# Fitting an antibody to a loop of a DUF1857 protein

An arginine stands out at this site on the target, a DUF1857 family protein from Pseudomonadota. Its positive charge sits beside a largely hydrophobic stretch that runs from a helix into a loop. The binder is an antibody Fv, and every structure and binding outcome here comes from computational prediction, not measurement.

Target sequence: MKKRTAIPVNPEGEPRLTRAQAWKGLELKARDACLFLVPGLCTRCEVVEESATHLVREATIRGYDLREIVTLEPESKVAFFQAAGPRKGVTVNELFEDEEGALQLCFYSMPCAT

Starting Fv: VH: QVQLVESGGGLVQPGGSLRLSCAASGLTLEEYWMNWVRQAPGKGLEWVSVIARFSLKNYADSVKGRFTISRHNSKNTLYLEMNSLRPEDTAVYYCARDAYTDSGVDDVWGQGTTVTVSS VL: DIQLTQSPSSLSASVGDRVTITCQASQDDDGILNWYQQKPGKAPKLLIYDASNLNTGVPSRFSASGSGTDFTFTISSLQPEDIATYYCQHFNYDPSGRSTFGGGTKVEIK

Modelled complex:
């Protein structure tokens, strides 16, 4: 069972980002979760393996030591799978345009295939 | 000493606009996730909006499209622009910092500013 | 959004009594569950963060536990200064930043 959450990439009163610029933000998030979480919640996040389409990172979040495989589809989505850690399934961050053409960032989860 | 001070509340007619300010001292607002939380007379707490690092924002459904959260980093001040105000927006408005540090959570709330929307 | 059902909505107890308040989330999304105290005319004060952690300077008579969807807050020996309304709060730290508060529990001394 998945739950979707969407937030505007370009909220009023902030500099406008292109899709490519928003994607660079997601790449940064994939590499270092600590930049995008409440200060102190994440105390370590480092990439330990990397290729063109995925990376493996190790992090400490809410006191849990995590190992995550992160799959990247450029300018589209980032998928996070905890190979070690308490979360089950895959969490996805996806860029899309709504009905008015406004760029949105969508968050959802998918169960792992059996 | 860390302090948040809200201002800009007042009496406004339905359909009107107000801008609330939250001045911070002893902390750098840009480093934290900042929230607006409101409380209608005799009612419970209601989350209104958040601004995270890198200016990511979110809003309660009841205010989306009418309210805008923002901050001015060099003034170290958080804002809530409120448009198309309704009687149900009448409340005390608090600004609050979310923090989760190595030494524990350092919770900071202002004392609130009152908004009254009435004919 | 997560809905929080907080129970009871009010209670009255004697000094020294054990007080228990519950908070039930509509779903488990791995968010942070906090507990706040609010005295009349004052801003809320954080007592418990992330289900069970006592905030700095909070008396040890306050405690909390729970995970998933079921959370419990306890005052082991009620004191006169504990007269307040207590709120649970769910915070989605990744990704949305959205919060929800429970309806509150007003605690009074008999």
């Amino acid at each position: 069972m998945k739950k979707r959450t969407a937030i505007p990439v370009n909220p009023e009163g902030e500099p406008r980002l292109t899709r490519a610029q928003a994607w660079k933000g997601l790449e940064l998030k994939a590499r270092d979760a600590c930049l995008f979480l409440v200060p102190g919640l994440c105390t370590r996040c480092e990439v330990v393996e990397e290729s063109a389409t995925h990376l493996v990172r190790e992090a400490t979040i809410r006191g849990y030591d995590l190992r995550e495989i992160v799959t990247l589809e450029p300018e589209s989505k980032v998928a996070f799978f905890q190979a070690a850690g308490p979360r089950k399934g895959v969490t996805v961050n996806e860029l899309f345009e709504d009905e008015e053409g406004a760029l949105q960032l969508c968050f959802y989860s998918m169960p792992c295939a059996t | 000493q860390v302090q948040l001070v809200e201002s800009g509340g007042g009496l406004v007619q339905p359909g009107g606009s107000l801008r609330l300010s939250c001045a911070a001292s002893g902390l750098t607002l840009e480093e934290y996730w900042m929230n607006w939380v409101r409380q209608a007379p005799g009612k419970g707490l209601e989350w209104v909006s958040v601004i995270a690092r890198f200016s990511l924002k979110n809003y309660a459904d009841s205010v989306k499209g009418r309210f805008t959260i923002s901050r001015h980093n060099s003034k170290n001040t958080l804002y809530l622009e409120m448009n198309s105000l309704r009687p149900e927006d009448t409340a005390v408005y608090y600004c609050a910092r979310d923090a989760y540090t190595d030494s524990g959570v350092d919770d900071v709330w202002g004392q609130g500013t009152t908004v009254t929307v009435s004919s | 959004d997560i809905q929080l059902t907080q129970s009871p909505s009010s209670l009255s107890a004697s000094v020294g009594d054990r007080v228990t308040i519950t908070c039930q989330a509509s779903q488990d999304d791995d968010g942070i569950l906090n507990w706040y105290q609010q005295k009349p005319g004052k801003a809320p004060k954080l007592l418990i963060y992330d289900a069970s952690n006592l905030n700095t300077g909070v008396p040890s008579r306050f405690s909390a536990s729970g995970s998933g969807t079921d959370f419990t807050f306890t005052i082991s020996s009620l004191q006169p200064e504990d007269i307040a309304t207590y709120y649970c709060q769910h915070f989605n730290y990744d990704p949305s930043g959205r919060s929800t508060f429970g309806g509150g529990t007003k605690v009074e001394i008999k």

Numbering is sequential along each chain. At the start, light-chain D30 and D50 pair with that arginine, target R62, while aromatic residues from both chains meet target L35 through L41. Each round builds on the baseline, the best design so far.

## 1. Heavy-chain W33F

Put simply, W33F is predicted to make the Fv stick more tightly, and it enters the baseline. In CDR-H1, tryptophan lies against target L37 and V38. Phenylalanine keeps both and adds F36, while heavy-chain Y100 picks up target V38. The smaller ring may let the loop settle better in this setting, although heavy-chain K57 loses a hydrogen bond to the backbone of target E12.

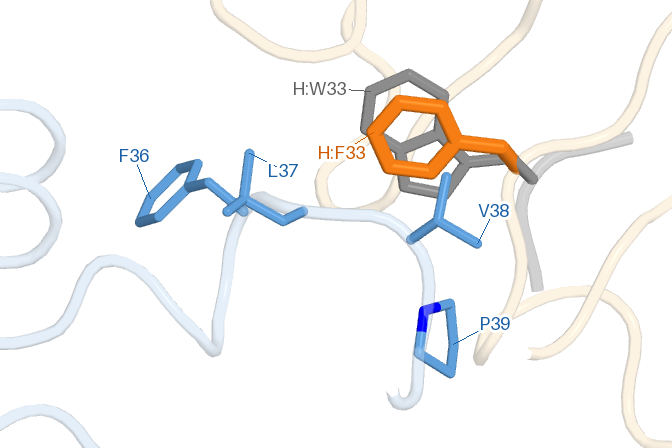
Heavy-chain W33F, with the old side chain gray, the new one orange and target F36 through P39 blue. Only one of the repeated predictions is pictured each time, with dashes for its possible hydrogen bonds; the discussion ignores those that don't recur across predictions.

## 2. Heavy-chain Y100F and light-chain P95A

This pair may render the Fv a weaker binder in the model, so the baseline stands. Both new residues keep the old contacts, F100 with target V38 through L41 and A95 with target F107. Nearby, light-chain D94 loses its salt bridge to target K29 and its contact with L37. Removing proline may loosen CDR-L3, but the two substitutions cannot be separated.

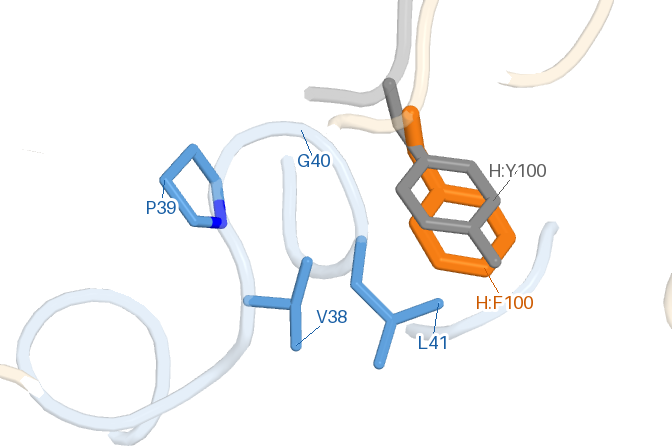
Heavy-chain Y100F beside target V38 through L41.

## 3. Light-chain D50I

Modelled on the target, the D50I variant is seemingly a weaker binder and is dropped. This CDR-L2 aspartate forms a salt bridge with target R62. Isoleucine still touches the arginine but cannot balance its charge, the likely cost. Light-chain D94 also loses a salt bridge to target R87.

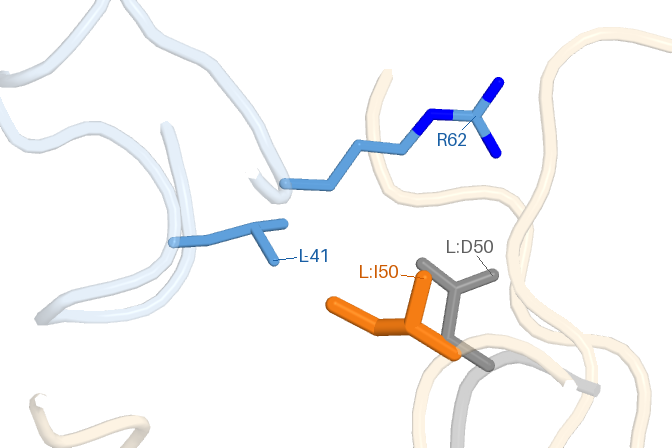
Light-chain D50I beside target L41 and R62.

## 4. Heavy-chain L56I

In short, L56I loosens predicted binding, and leucine stays. In CDR-H2, leucine only grazes target I7 and F36, whereas isoleucine rests against F36. However, heavy-chain Y100 loses its backbone hydrogen bond to target P39 and its contact with G40, which may outweigh that gain.

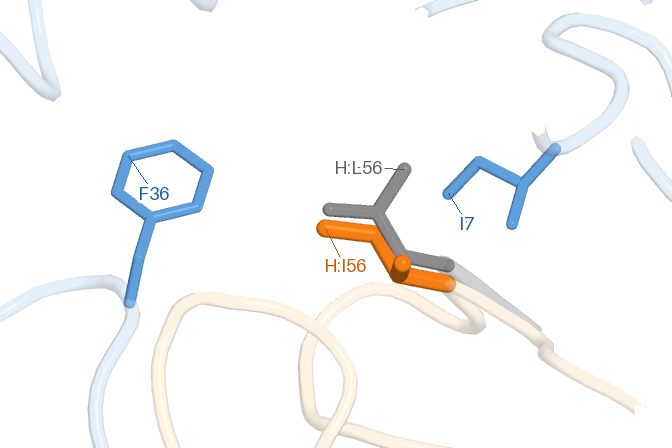
Heavy-chain L56I near target I7 and F36.

## 5. Light-chain F91L

F91L may leave the Fv far weaker in computed binding, and it is discarded. The CDR-L3 phenylalanine sits against target V38, while leucine finds no lasting contact. Heavy-chain Y100 again lets go of target P39 and G40, and light-chain D30 loses its salt bridge to target R62. The ring therefore seems to help seat both chains.

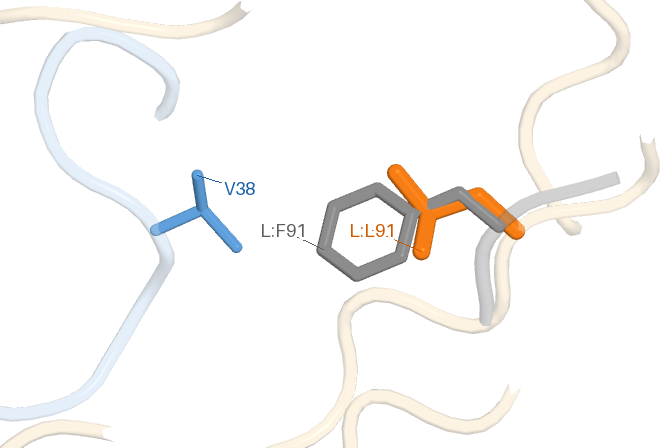
Light-chain F91L near target V38.

## 6. Heavy-chain Y100V and light-chain F91G

This variant appears, as modelled, to be a far weaker binder and is set aside. Both original rings touch target V38, so removing them together plausibly strips the loop of support. The new complex is too uncertain to read individual contacts from.

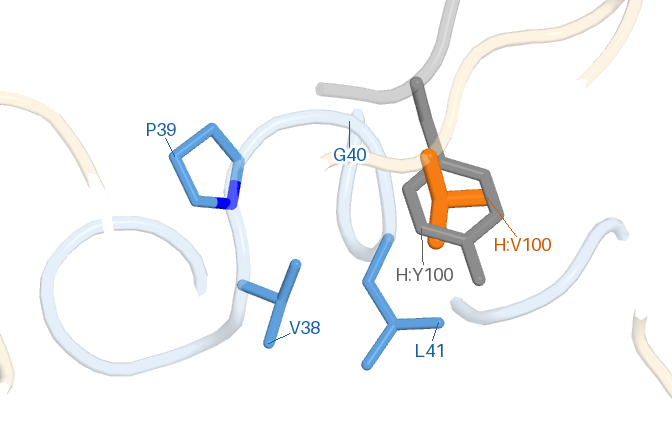
Heavy-chain Y100V with target V38 through L41.

## 7. Heavy-chain A99T and light-chain G97Y

Simply put, these substitutions tighten predicted binding, and both join the baseline. In CDR-H3, threonine only brushes target V38 and P39, as alanine does. In CDR-L3, tyrosine adds a hydrogen bond to the backbone of target F36, where glycine offers no stable contact. That bond is the visible gain, set against a lost salt bridge from light-chain D94 to target R87, but neither substitution is tested alone.

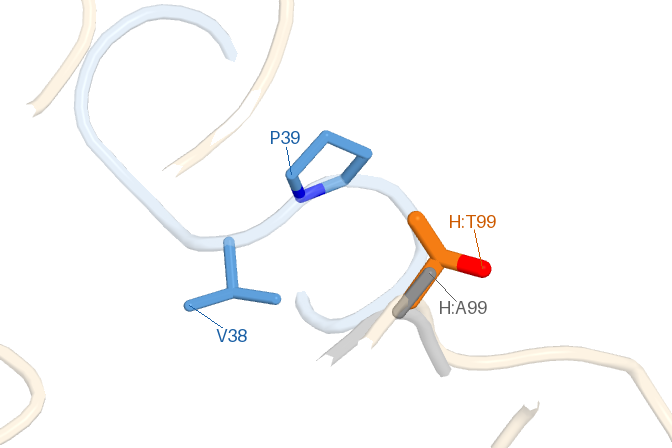
Heavy-chain A99T near target V38 and P39.

## 8. Heavy-chain Y32W and light-chain D50Y

Together these are expected to render binding far weaker, and neither is kept. Tryptophan retains the tyrosine's contact with target P39. Light-chain Y50 lies against target L41 and R62 but gives up the salt bridge, and light-chain Y93 loses a hydrogen bond to target R87. As in round 3, packing seems a poor exchange for charge, though the tryptophan may share the blame.

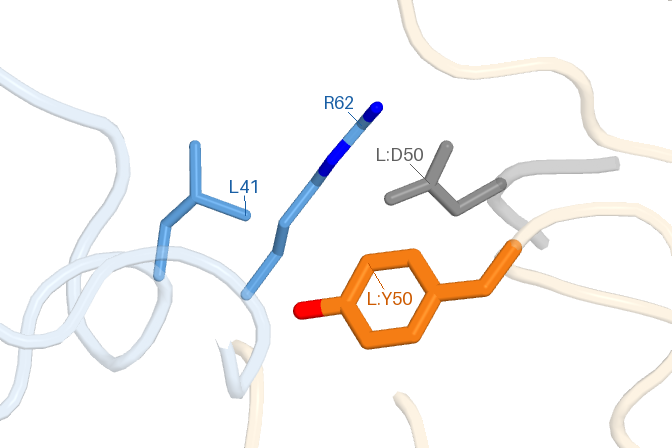
Light-chain D50Y beside target L41 and R62.

## 9. Heavy-chain Y100L and light-chain Y93G

In the modelled complex this variant looks a far weaker binder, so the baseline holds. Leucine keeps the backbone bond to target P39 but loses V38. Light-chain Y93 spans target L37, L41 and R62 and hydrogen-bonds to R62 and R87, and glycine does none of this. Losing that link between the hydrophobic and charged patches probably contributes.

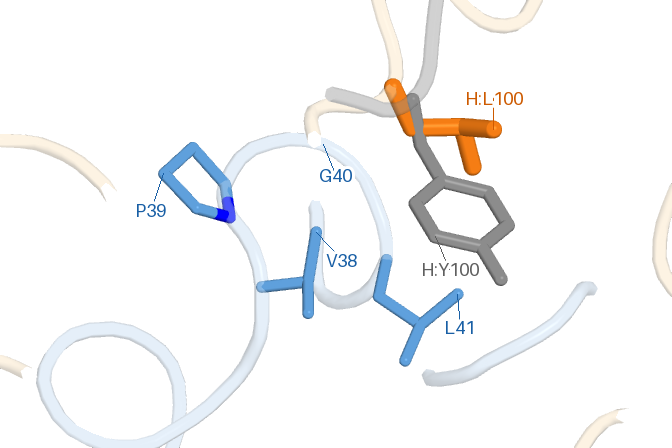
Heavy-chain Y100L beside target V38 through L41.

## 10. Heavy-chain F33W and D98T

Put plainly, the pair leaves predicted binding about as before and is not adopted. The restored tryptophan adds target P39 to L37 and V38, and heavy-chain position 98 stays at the fringe with either residue. Given round 1, either threonine compensates or the preference for phenylalanine depends on its surroundings.

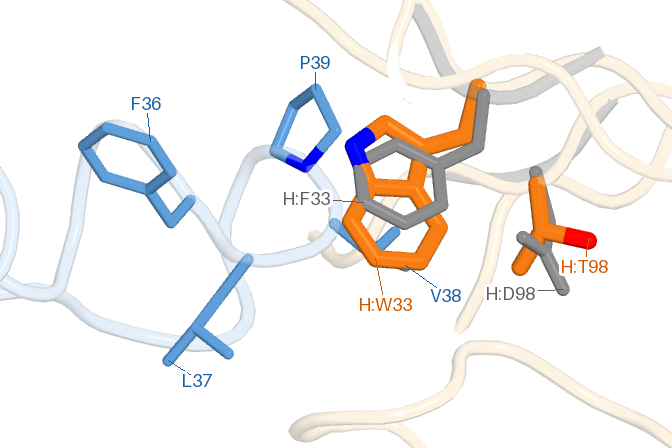
Heavy-chain F33W and D98T with target F36 through P39.

## 11. Heavy-chain F33I and F54I

These substitutions may make the Fv less potent in computed binding, and both phenylalanines stay. Heavy-chain I33 still meets target L37 and V38. In CDR-H2, I54 keeps target F36 but loses L35, and neighbouring heavy-chain L56 shifts from target F36 to I7. Branched side chains perhaps cover this surface less fully than flat rings.

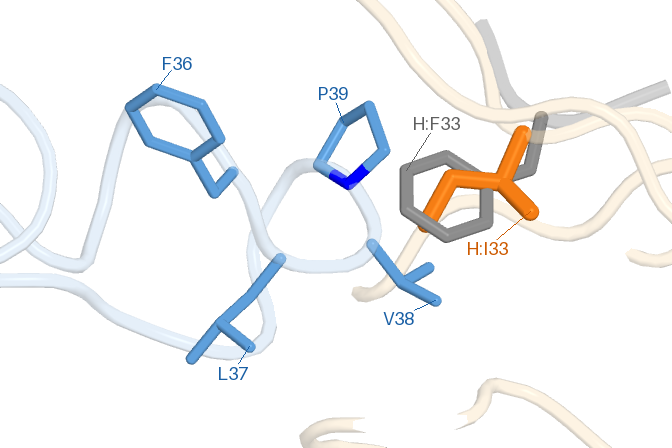
Heavy-chain F33I beside target F36 through P39.

## 12. Heavy-chain Y32D and F33W

Modelled with the target, this variant seems no different as a binder, and the baseline is unchanged. Aspartate gives up most of the tyrosine's contact with target P39, but tryptophan now reaches that proline and may cover for it. Light-chain D94 also regains its salt bridge to target R87.

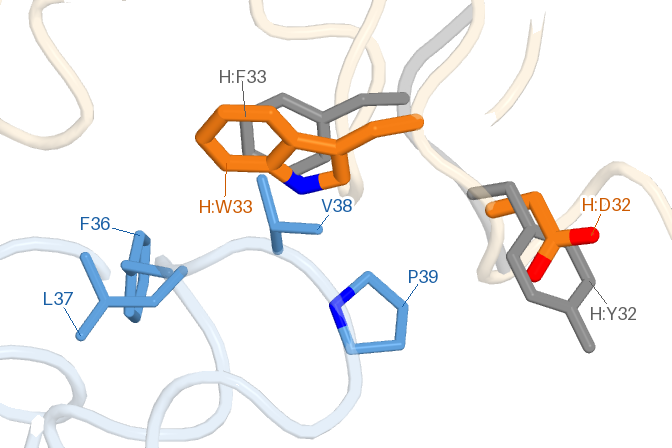
Heavy-chain Y32D and F33W with target F36 through P39.

## 13. Light-chain Y93G and Y97K

In short, the pair is predicted to make the Fv stick far less tightly, and it is dropped. Glycine trades the tyrosine's broad network for a backbone hydrogen bond to target V38, and lysine loses the bond to target F36. Both variants carrying Y93G fare very poorly, which points to that tyrosine without isolating it.

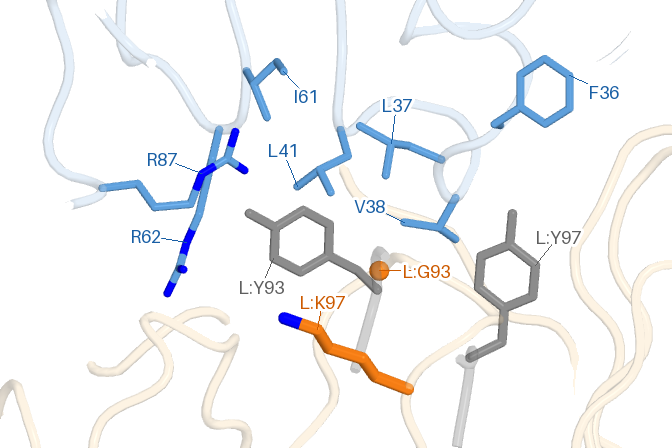
Light-chain Y93G and Y97K with target residues including F36, V38, L41, R62 and R87.

## 14. Heavy-chain Y100P

Y100P may render the Fv weaker in predicted binding, so tyrosine stays. Proline still touches target V38 but loses G40, L41 and the backbone hydrogen bond to P39. Its missing amide hydrogen and constrained backbone plausibly explain that broken bond.

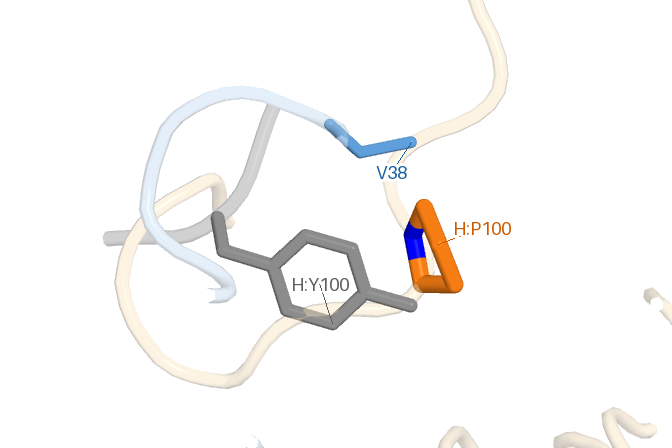
Heavy-chain Y100P beside target V38, with the old binder laid onto the new pose.

## 15. Heavy-chain F54G and light-chain D94V

The modelled variant is apparently a weaker binder and is not kept. Glycine abandons target L35 and F36, while valine loses the salt bridge to target K29 and only skims L37. Either loss could account for the result.

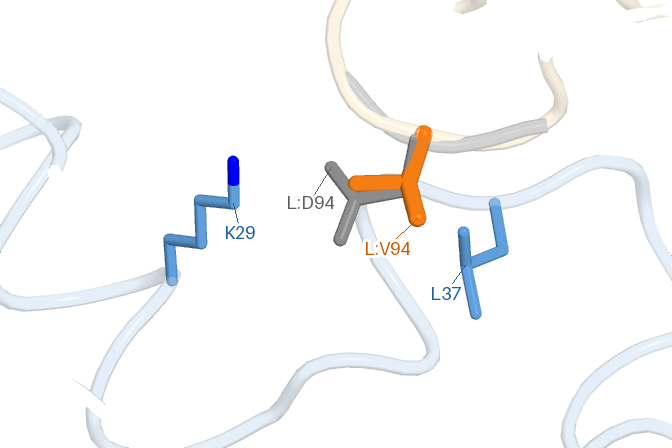
Light-chain D94V near target K29 and L37.

## 16. Heavy-chain S55I

Put simply, S55I leaves the Fv predicted to stick much as before, and serine stays. In CDR-H2, serine hardly reaches target E14, whereas isoleucine meets target V9 and L17. Light-chain D94 also gains bonds to target R87. The contacts do not explain why these additions bring no benefit.

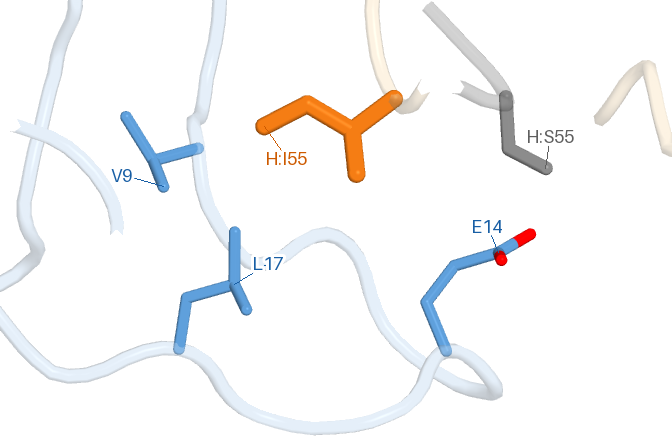
Heavy-chain S55I near target V9, E14 and L17.

## What this target wants

The best design carries heavy-chain W33F and A99T with light-chain G97Y. It is predicted to bind far better than the start, with moderate confidence in the interface.

Final Fv: VH: QVQLVESGGGLVQPGGSLRLSCAASGLTLEEYFMNWVRQAPGKGLEWVSVIARFSLKNYADSVKGRFTISRHNSKNTLYLEMNSLRPEDTAVYYCARDTYTDSGVDDVWGQGTTVTVSS VL: DIQLTQSPSSLSASVGDRVTITCQASQDDDGILNWYQQKPGKAPKLLIYDASNLNTGVPSRFSASGSGTDFTFTISSLQPEDIATYYCQHFNYDPSYRSTFGGGTKVEIK

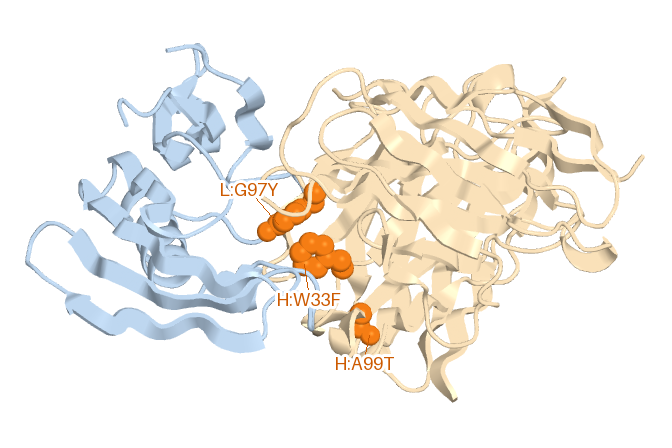
The final complex, with the target pale blue, the binder pale orange and side chains that differ from the start as orange spheres.

The predictions favor aromatic cover for target L35 through L41. The clearest case is light-chain F91 against target V38, where even leucine falls far short. Paired substitutions also support light-chain Y93, heavy-chain F54 and a ring at heavy-chain 33. Heavy-chain 100 is best left as tyrosine, with its backbone bonded to target P39, and light-chain Y97 is favored together with heavy-chain T99.

Around the hydrophobic stretch, the models favor acidic partners for the target's basic residues. Light-chain D50 against target R62 has the firmest support, with light-chain D30 and D94 supplying further salt bridges. The predictions argue against trading these charges for packing, shrinking the central rings to aliphatic residues or glycine, and placing proline at heavy-chain 100. Extra hydrophobic contact from isoleucine at heavy-chain 55 or 56 brings no predicted gain.